A glutamate juts from a helix beside a greasy patch of valine and leucines on CsdE, a sulfur acceptor protein from Saliniradius amylolyticus. That surface was the target for a 69-residue minibinder, which began with two helices lying against it. Every structure and binding outcome here was computed, and none was measured.

Target sequence: MRQLMLAGKQLAPLTPSEQCDDNEVSGCESQVWLILGGDTHAVQLRAYSTSKIIRGLLAVLMEPLQGQSVEKIQAFDSQAYLQLLGLERHLSQSRASGLNAVVKAIQYRCQSL

Starting binder: HHEESEEEEEELEEEAEEAIRRFLAALRALLRAIENRGGSSEEEAERIREILQEMAEEFLRILEMLEEQ

Folding the sequences together gives this model.
């Protein structure tokens, strides 16, 4: 049933009120909002972007992180991951930089869980 | 005319979503193969990695097409 919307399911929908400055990730060319939930043993990630490209890339990026512990998230190397998938060599520098900013924001915000 | 234009946009969007779904499914299969230990799991992971790397450029091209819509 939900396989039709797998990319959408990877990105939990954010309400207009959740698309606020406090949730925004800086360093991205497009607007990106990020909300962390859950706990240190199982972090829940919700993110959204006004860019369809970034939403698709966020779904890829968040797949190995969703529901993981803070320890595993802190050890995550986004550049190595994108290289493994063959995506890094095809991404623009600004998009690769923006995705890295999202990962760093996730890792930083995990410290406040 | 109007209905035909909307139908073409829906077909492109559905095709793009299917391609994204296939990439994500292959990605999940790779992550599972990496977590499993064993000789056949390593061979499976290498094969899936190659498939994902071959799909990567087309995956990004499709995302760009969706954004330009």
């Amino acid at each position: 049933m939900r396989q039709l919307m797998l990319a959408g399911k990877q990105l939990a929908p954010l309400t207009p009120s959740e698309q606020c400055d406090d949730n925004e990730v800086s360093g991205c060319e497009s607007q990106v909002w990020l909300i962390l939930g859950g706990d240190t043993h199982a972090v829940q990630l919700r993110a959204y972007s006004t860019s369809k490209i970034i939403r698709g890339l966020l779904a890829v990026l968040m797949e190995p992180l969703q529901g993981q512990s803070v320890e595993k998230i802190q050890a995550f190397d986004s550049q190595a991951y994108l290289q493994l998938l063959g995506l890094e060599r095809h991404l623009s520098q600004s998009r690769a930089s923006g995705l890295n900013a999202v990962v760093k924001a996730i890792q930083y915000r995990c410290q406040s869980l | 005319h109007h209905e035909e234009s909307e139908e073409e946009e829906e077909e492109l969007e559905e095709e793009a979503e299917e391609a994204i779904r296939r990439f994500l499914a292959a990605l999940r299969a790779l992550l599972r193969a990496i977590e499993n230990r064993g000789g056949s799991s390593e061979e499976e992971a290498e094969r899936i990695r190659e498939i994902l790397q071959e799909m990567a450029e087309e995956f990004l091209r499709i995302l760009e097409m969706l954004e330009e819509q």

Substitutions always refer to the binder, and CsdE's residues are marked as the target's.

## Mutant 1: both helices

Leu27→Asn changed a first-helix residue lying against target Val60, Glu63, Tyr81 and Leu85. On the second helix, Ala56→Ile and Leu63→Phe enlarged residues touching target Gly86 and Leu87, and Ile53 and Gly56, respectively. Predicted binding was far weaker, with no reliable placement of the binder. Lost hydrophobic packing and added crowding were both plausible causes.

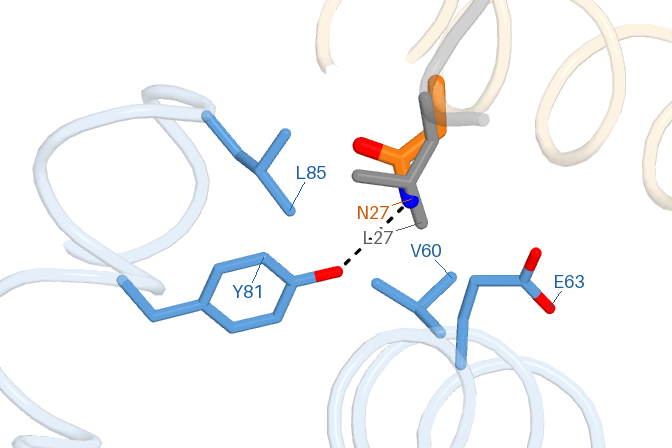
Leu27→Asn near target Val60, Glu63, Tyr81 and Leu85, with the old side chain gray, the new one orange and target residues blue. In every panel, a dashed line is a polar contact in that particular model; the discussion ignores those that don't recur across predictions.

## Mutant 2: beside the target's backbone

Gln53→His replaced a hydrogen-bond partner of target Leu84's backbone. It came with Leu24→Phe, where the leucine grazed target Gln10 and Val60, and with Leu63→Arg. The modelled interaction weakened sharply, and the pose became uncertain. Histidine may have missed the backbone, while arginine brought charge to a nonpolar contact.

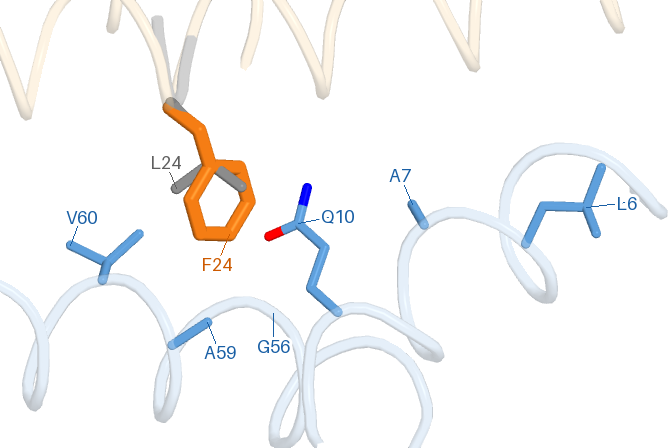
Leu24→Phe beside target Gln10, Ala59 and Val60.

## Mutant 3: two arginine swaps

Arg28→Leu removed a salt bridge to target Glu63, Ala56→Phe put a ring by target Gly86 and Leu87, and Glu17→Arg changed a residue without steady contacts. Predicted binding was greatly reduced. No dependable pose emerged, perhaps because an alanine-sized space could not hold the ring.

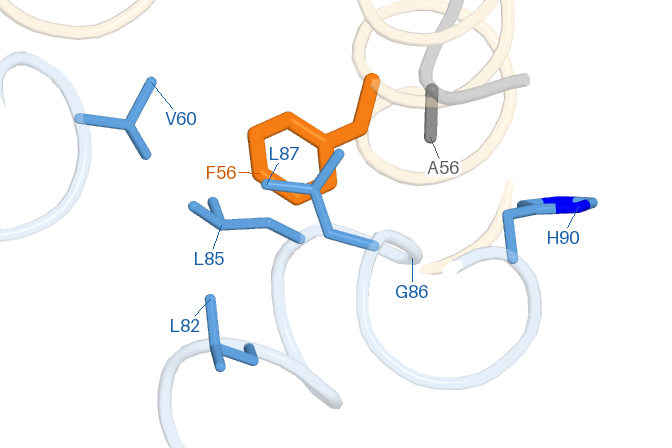
Ala56→Phe laid onto the earlier pose, near target Leu85, Gly86 and Leu87.

## Mutant 4: an aspartate at 53

Leu31→Ile reshaped a contact with target Glu63 and Pro64, alongside Leu24→Phe and Gln53→Asp. The modelled interaction got much weaker, leaving the binder's position unresolved. Aspartate is shorter than glutamine and cannot donate a hydrogen bond to a backbone carbonyl, which may have mattered beside target Leu84.

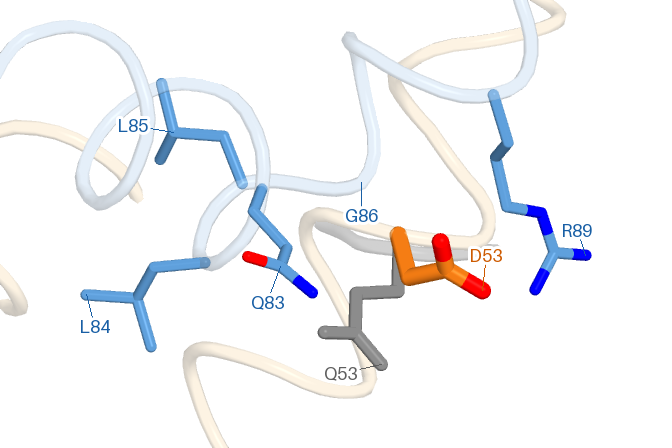
Gln53→Asp beside target Gln83, Leu84, Leu85 and Gly86.

## Mutant 5: moving charges

Glu67→Lys reversed a charge resting on target Ile53. Ala56→Arg lengthened the small residue by target Gly86, and Arg21→Ala trimmed one with no steady partner. Predicted binding fell steeply, and no trustworthy complex formed. Crowding at 56 was again a suspect.

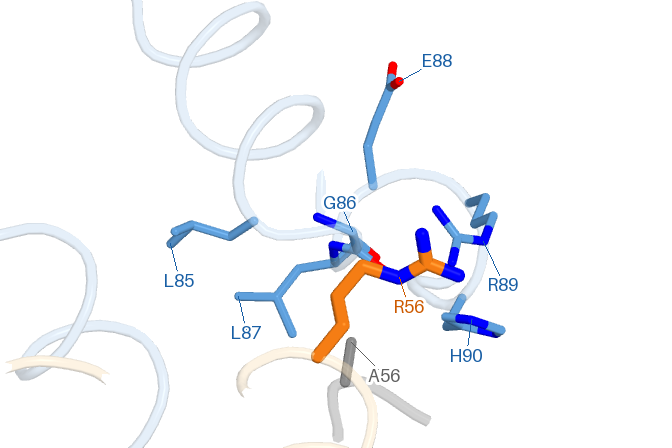
Ala56→Arg laid onto the earlier pose, near target Gly86, Leu87 and His90.

## Mutant 6: the edges of the patch

Leu24→Lys replaced the light touch on target Gln10 and Val60. Leu30→Tyr and Glu57→Leu changed residues against target Leu84 and His90, respectively. Predicted binding was stronger, and this mutant became the current lead.

Lys24 formed a salt bridge with target Glu63, while Tyr30 and Leu57 kept their predecessors' partners. The binder also shifted, pairing Glu9 with target Lys52 and bringing Phe23 and Leu52 onto target Leu85, while Leu27 left target Val60 and Leu85. Better charge pairing probably helped, though no substitution was tested alone.

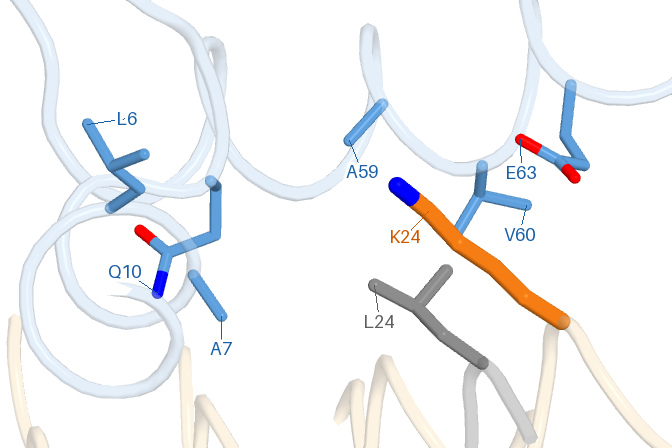
Leu24→Lys near target Gln10, Val60 and Glu63.

## Mutant 7: relocating a lysine

Glu9→Asp and Lys24→Asn altered the salt-bridge partners of target Lys52 and Glu63, while Leu27→Lys added charge against that same glutamate. Compared with the new lead, predicted binding was much weaker.

Both original bridges vanished. Lys27 made its own to target Glu63 and hydrogen-bonded to target Tyr81 and the Val60 backbone, but these bonds may not have repaid the cost of burying a charge.

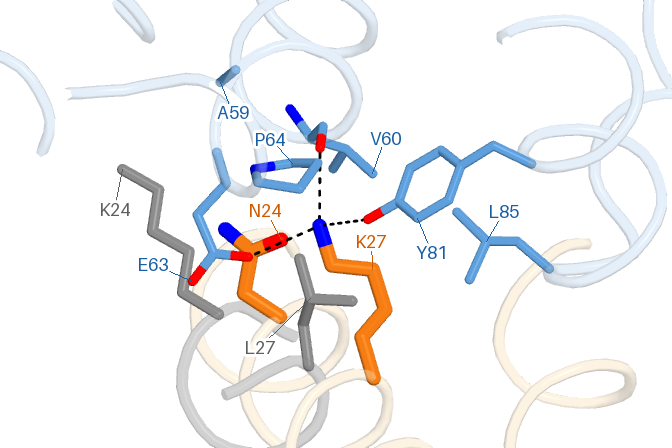
Leu27→Lys and Lys24→Asn near target Val60, Glu63, Tyr81 and Leu85.

## Mutant 8: shorter side chains

Leu60→Asn changed a residue nestled among target Leu87, His90 and Leu91. Leu63→Val shortened one against target Ile53, Gly56 and Leu57, and Glu17→Ser one against target Gly8. The modelled interaction became far weaker, without a credible pose. Both leucines had probably filled nonpolar space that their replacements could not.

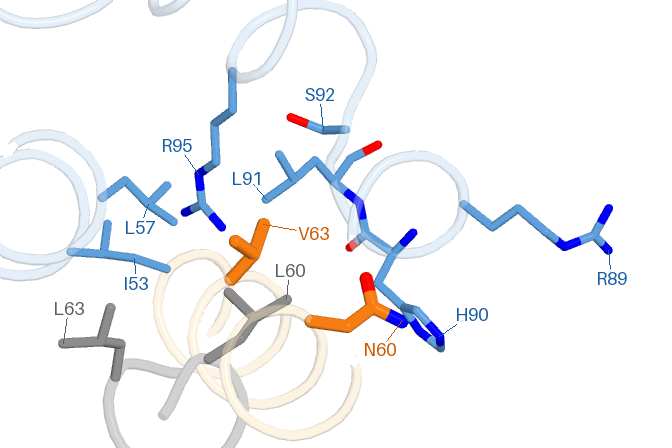
Leu60→Asn and Leu63→Val laid onto the earlier pose, near target Ile53, Leu57, His90 and Leu91.

## Mutant 9: a different ring at 59

Phe59→His changed the ring touching target Gln10, Gly56 and Val60. Arg28→Lys kept the charge facing target Glu63, and Ala56→Ile added bulk against target Leu87. Predicted binding dropped heavily, and the placement was unreliable. Every mutant enlarging Ala56 had now fared this way, suggesting a tight fit there.

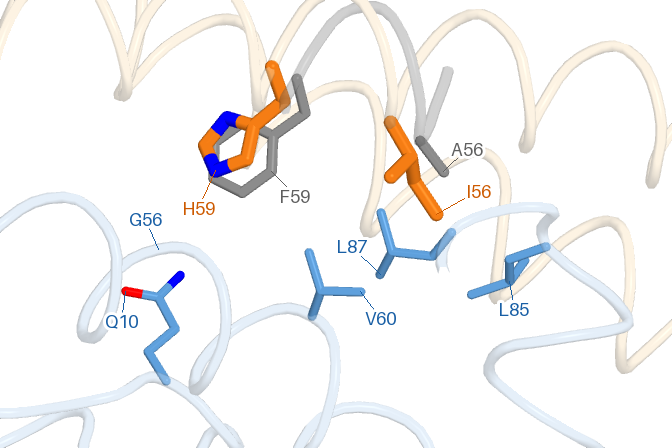
Ala56→Ile and Phe59→His near target Gln10, Val60, Leu85 and Leu87.

## Mutant 10: two glutamines and a ring

Glu9→Gln neutralized the partner of target Lys52, Leu57→Phe enlarged the contact with target His90, and Phe59→Gln removed the ring by target Val60. The result was a much weaker modelled interaction. Phe57 still met the histidine, but both glutamines only brushed the target. The missing salt bridge or the polarity at 59 could have been responsible.

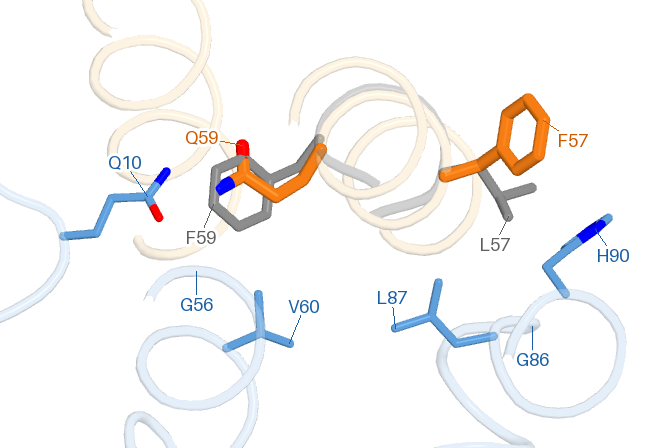
Phe59→Gln and Leu57→Phe near target Gln10, Val60, Leu87 and His90.

## Mutant 11: three aliphatic replacements

Phe23→Ala removed a ring from target Val60 and Leu85. Gln53→Leu gave up the bond to target Leu84's backbone, and Glu67→Ile replaced a faint contact with target Ile53. Predicted binding was severely reduced, with no settled pose. Losing central packing, the backbone bond or both would account for that.

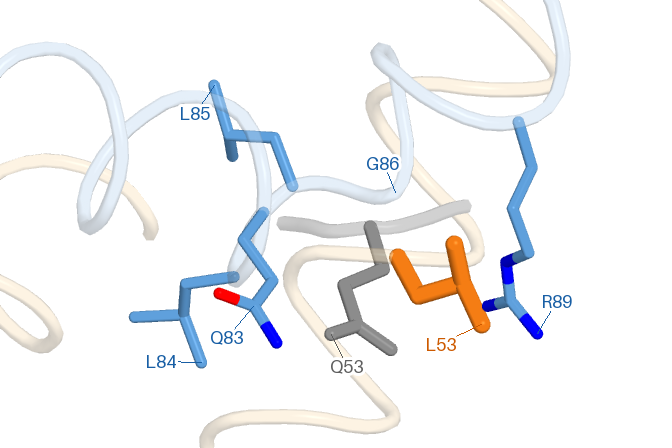
Gln53→Leu beside target Leu84, Leu85 and Gly86.

## Mutant 12: around the periphery

Leu57→Phe, at target His90, was combined with Arg21→Glu and Gln69→Val, both at positions lacking steady contacts. Predicted binding was far weaker. Phe57 stayed on the histidine, Glu21 grazed target Gly8 and Lys9, and Val69 grazed target Lys52. The contacts offered no clear explanation, although mutant 10 had also carried Phe57.

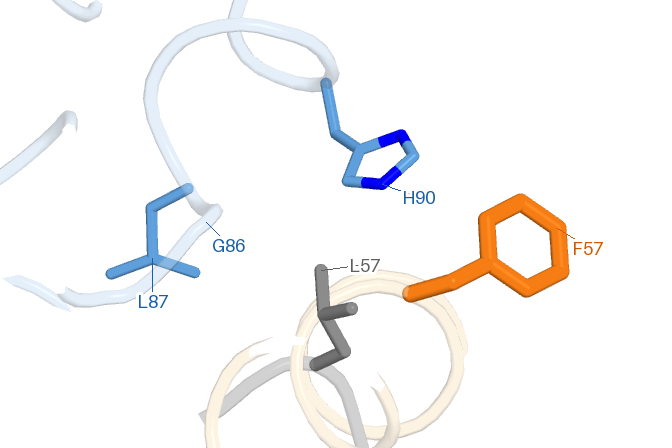
Leu57→Phe beside target Gly86, Leu87 and His90.

## Mutant 13: along the second helix

Arg49→Lys changed a residue on target Leu84, Phe59→Val shrank the one against target Gln10, Gly56 and Val60, and Glu67→Gln neutralized the one skimming target Ile53. The modelled interaction got stronger, and all three substitutions entered the current lead.

Gln67 settled against target Ile53 and hydrogen-bonded to target Arg95, while Lys49 held the old contact. Val59 hardly reached the target, but Ile20 now met target Gln10 and Ala59, and Glu13 paired with target Lys52. A smaller residue that stayed nonpolar at 59 may have let the first helix sit closer.

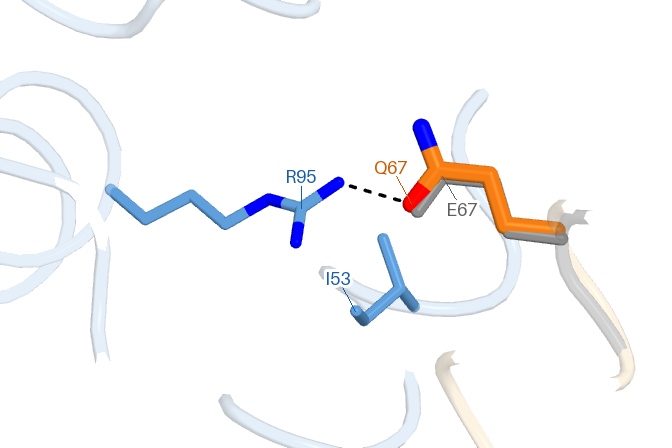
Glu67→Gln beside target Ile53 and Arg95.

## Mutant 14: early in the first helix

Ile20→Phe enlarged a residue on target Gln10, Gly56 and Ala59. Glu17→Ala trimmed one on target Gly8 and Lys9, and Glu14→Arg changed one with no steady contact. Predicted binding was essentially unchanged, so the lead stayed.

Phe20 reached target Val60 and Ala17 met target Leu6, but binder Glu13, Lys24 and Arg28 lost their salt bridges. New packing may have offset lost charge pairing.

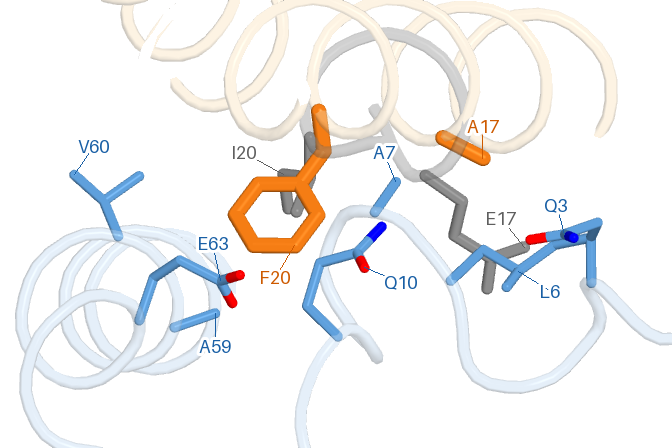
Ile20→Phe and Glu17→Ala near target Leu6, Gln10, Ala59 and Val60.

## Mutant 15: larger rings and a lysine

Tyr30→Trp enlarged the contact with target Leu84. Leu57→Phe and Leu60→Lys changed residues sharing target Leu87 and His90. Predicted binding weakened greatly, and the pose was in doubt. Like asparagine earlier, lysine at 60 probably suited its leucine surroundings poorly, though Phe57 was also a suspect.

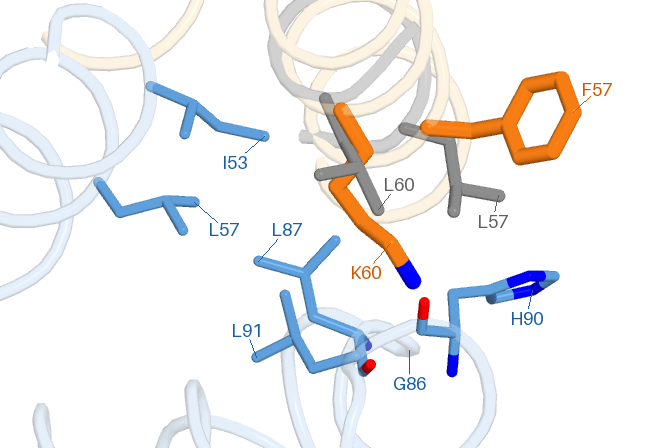
Leu60→Lys and Leu57→Phe laid onto the earlier pose, near target Leu87, His90 and Leu91.

## Mutant 16: revisiting position 20

Ile20→Phe returned with Glu13→Ala, which removed a bridge to target Lys52, and Arg21→Glu, which altered a contact with target Gly8. The modelled interaction held about level, and the lead was kept.

Phe20 again reached target Val60, the bridges to target Glu63 disappeared, and Arg61 gained a hydrogen bond to target His90. Apparently those salt bridges could be traded for other contacts.

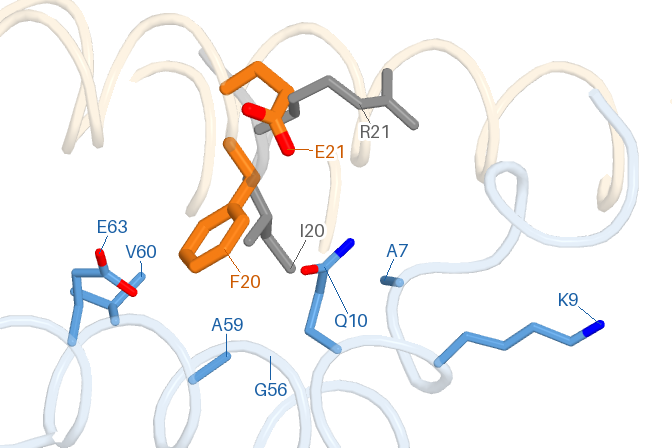
Ile20→Phe and Arg21→Glu near target Lys9, Gln10, Ala59 and Val60.

## Mutant 17: moving a phenylalanine

Glu17→Ala and Ile20→Phe were joined by Phe23→Val, which shrank the residue on target Val60 and Leu85. Predicted binding was weaker. Val23 made no steady contact, and Glu13 and Lys24 lost their bridges. Since the other two substitutions had been tolerated in mutant 14, losing the ring at 23 was the likeliest cause.

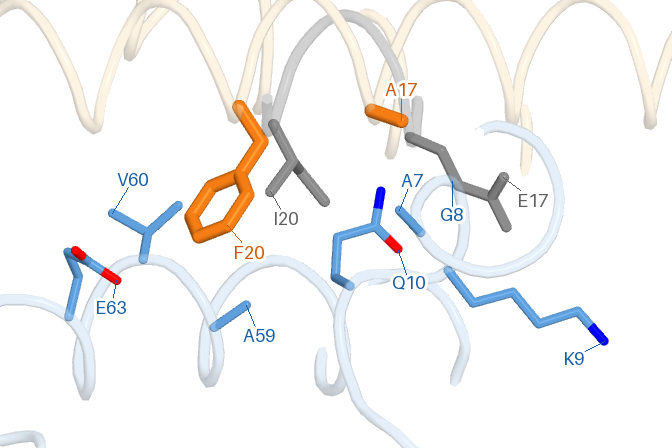
Ile20→Phe and Glu17→Ala near target Gln10, Ala59 and Val60.

## What the predictions favor

The best design was mutant 13, carrying Leu24→Lys, Leu30→Tyr, Arg49→Lys, Glu57→Leu, Phe59→Val and Glu67→Gln. Its modelled interface was confident, and its predicted binding far stronger than at the start.

Final binder: HHEESEEEEEELEEEAEEAIRRFKAALRAYLRAIENRGGSSEEEAERIKEILQEMALEVLRILEMLQEQ

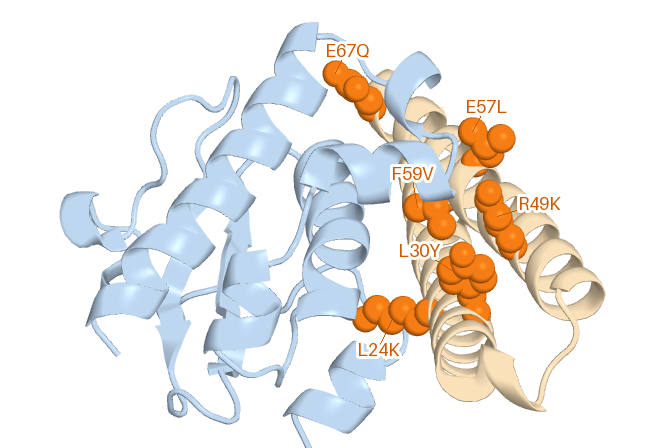
The final complex, with the target pale blue, the binder pale orange and side chains that differ from the start as orange spheres.

Because substitutions came in threes, preferences at single positions remain inferences. The predictions favor a hydrophobic center: Phe23 on target Val60 and Leu85, Leu27 by target Glu63 and Pro64, Leu57 and Leu60 by target Leu87 and His90, and Leu63 by target Ile53. Small Ala56 and the hydrogen-bonding Gln53 suit the target's stretch from Leu84 to Leu87.

Around the edge, they favor acidic residues at 9 and 13 facing target Lys52, basic ones at 24 and 28 facing target Glu63, and glutamine at 67 near target Arg95, although several of these bonds were exchangeable. The changes to avoid are bulk at 56, phenylalanine at 57, a smaller residue at 23, loss of glutamine at 53, and polar or charged side chains at 27, 59, 60 and 63.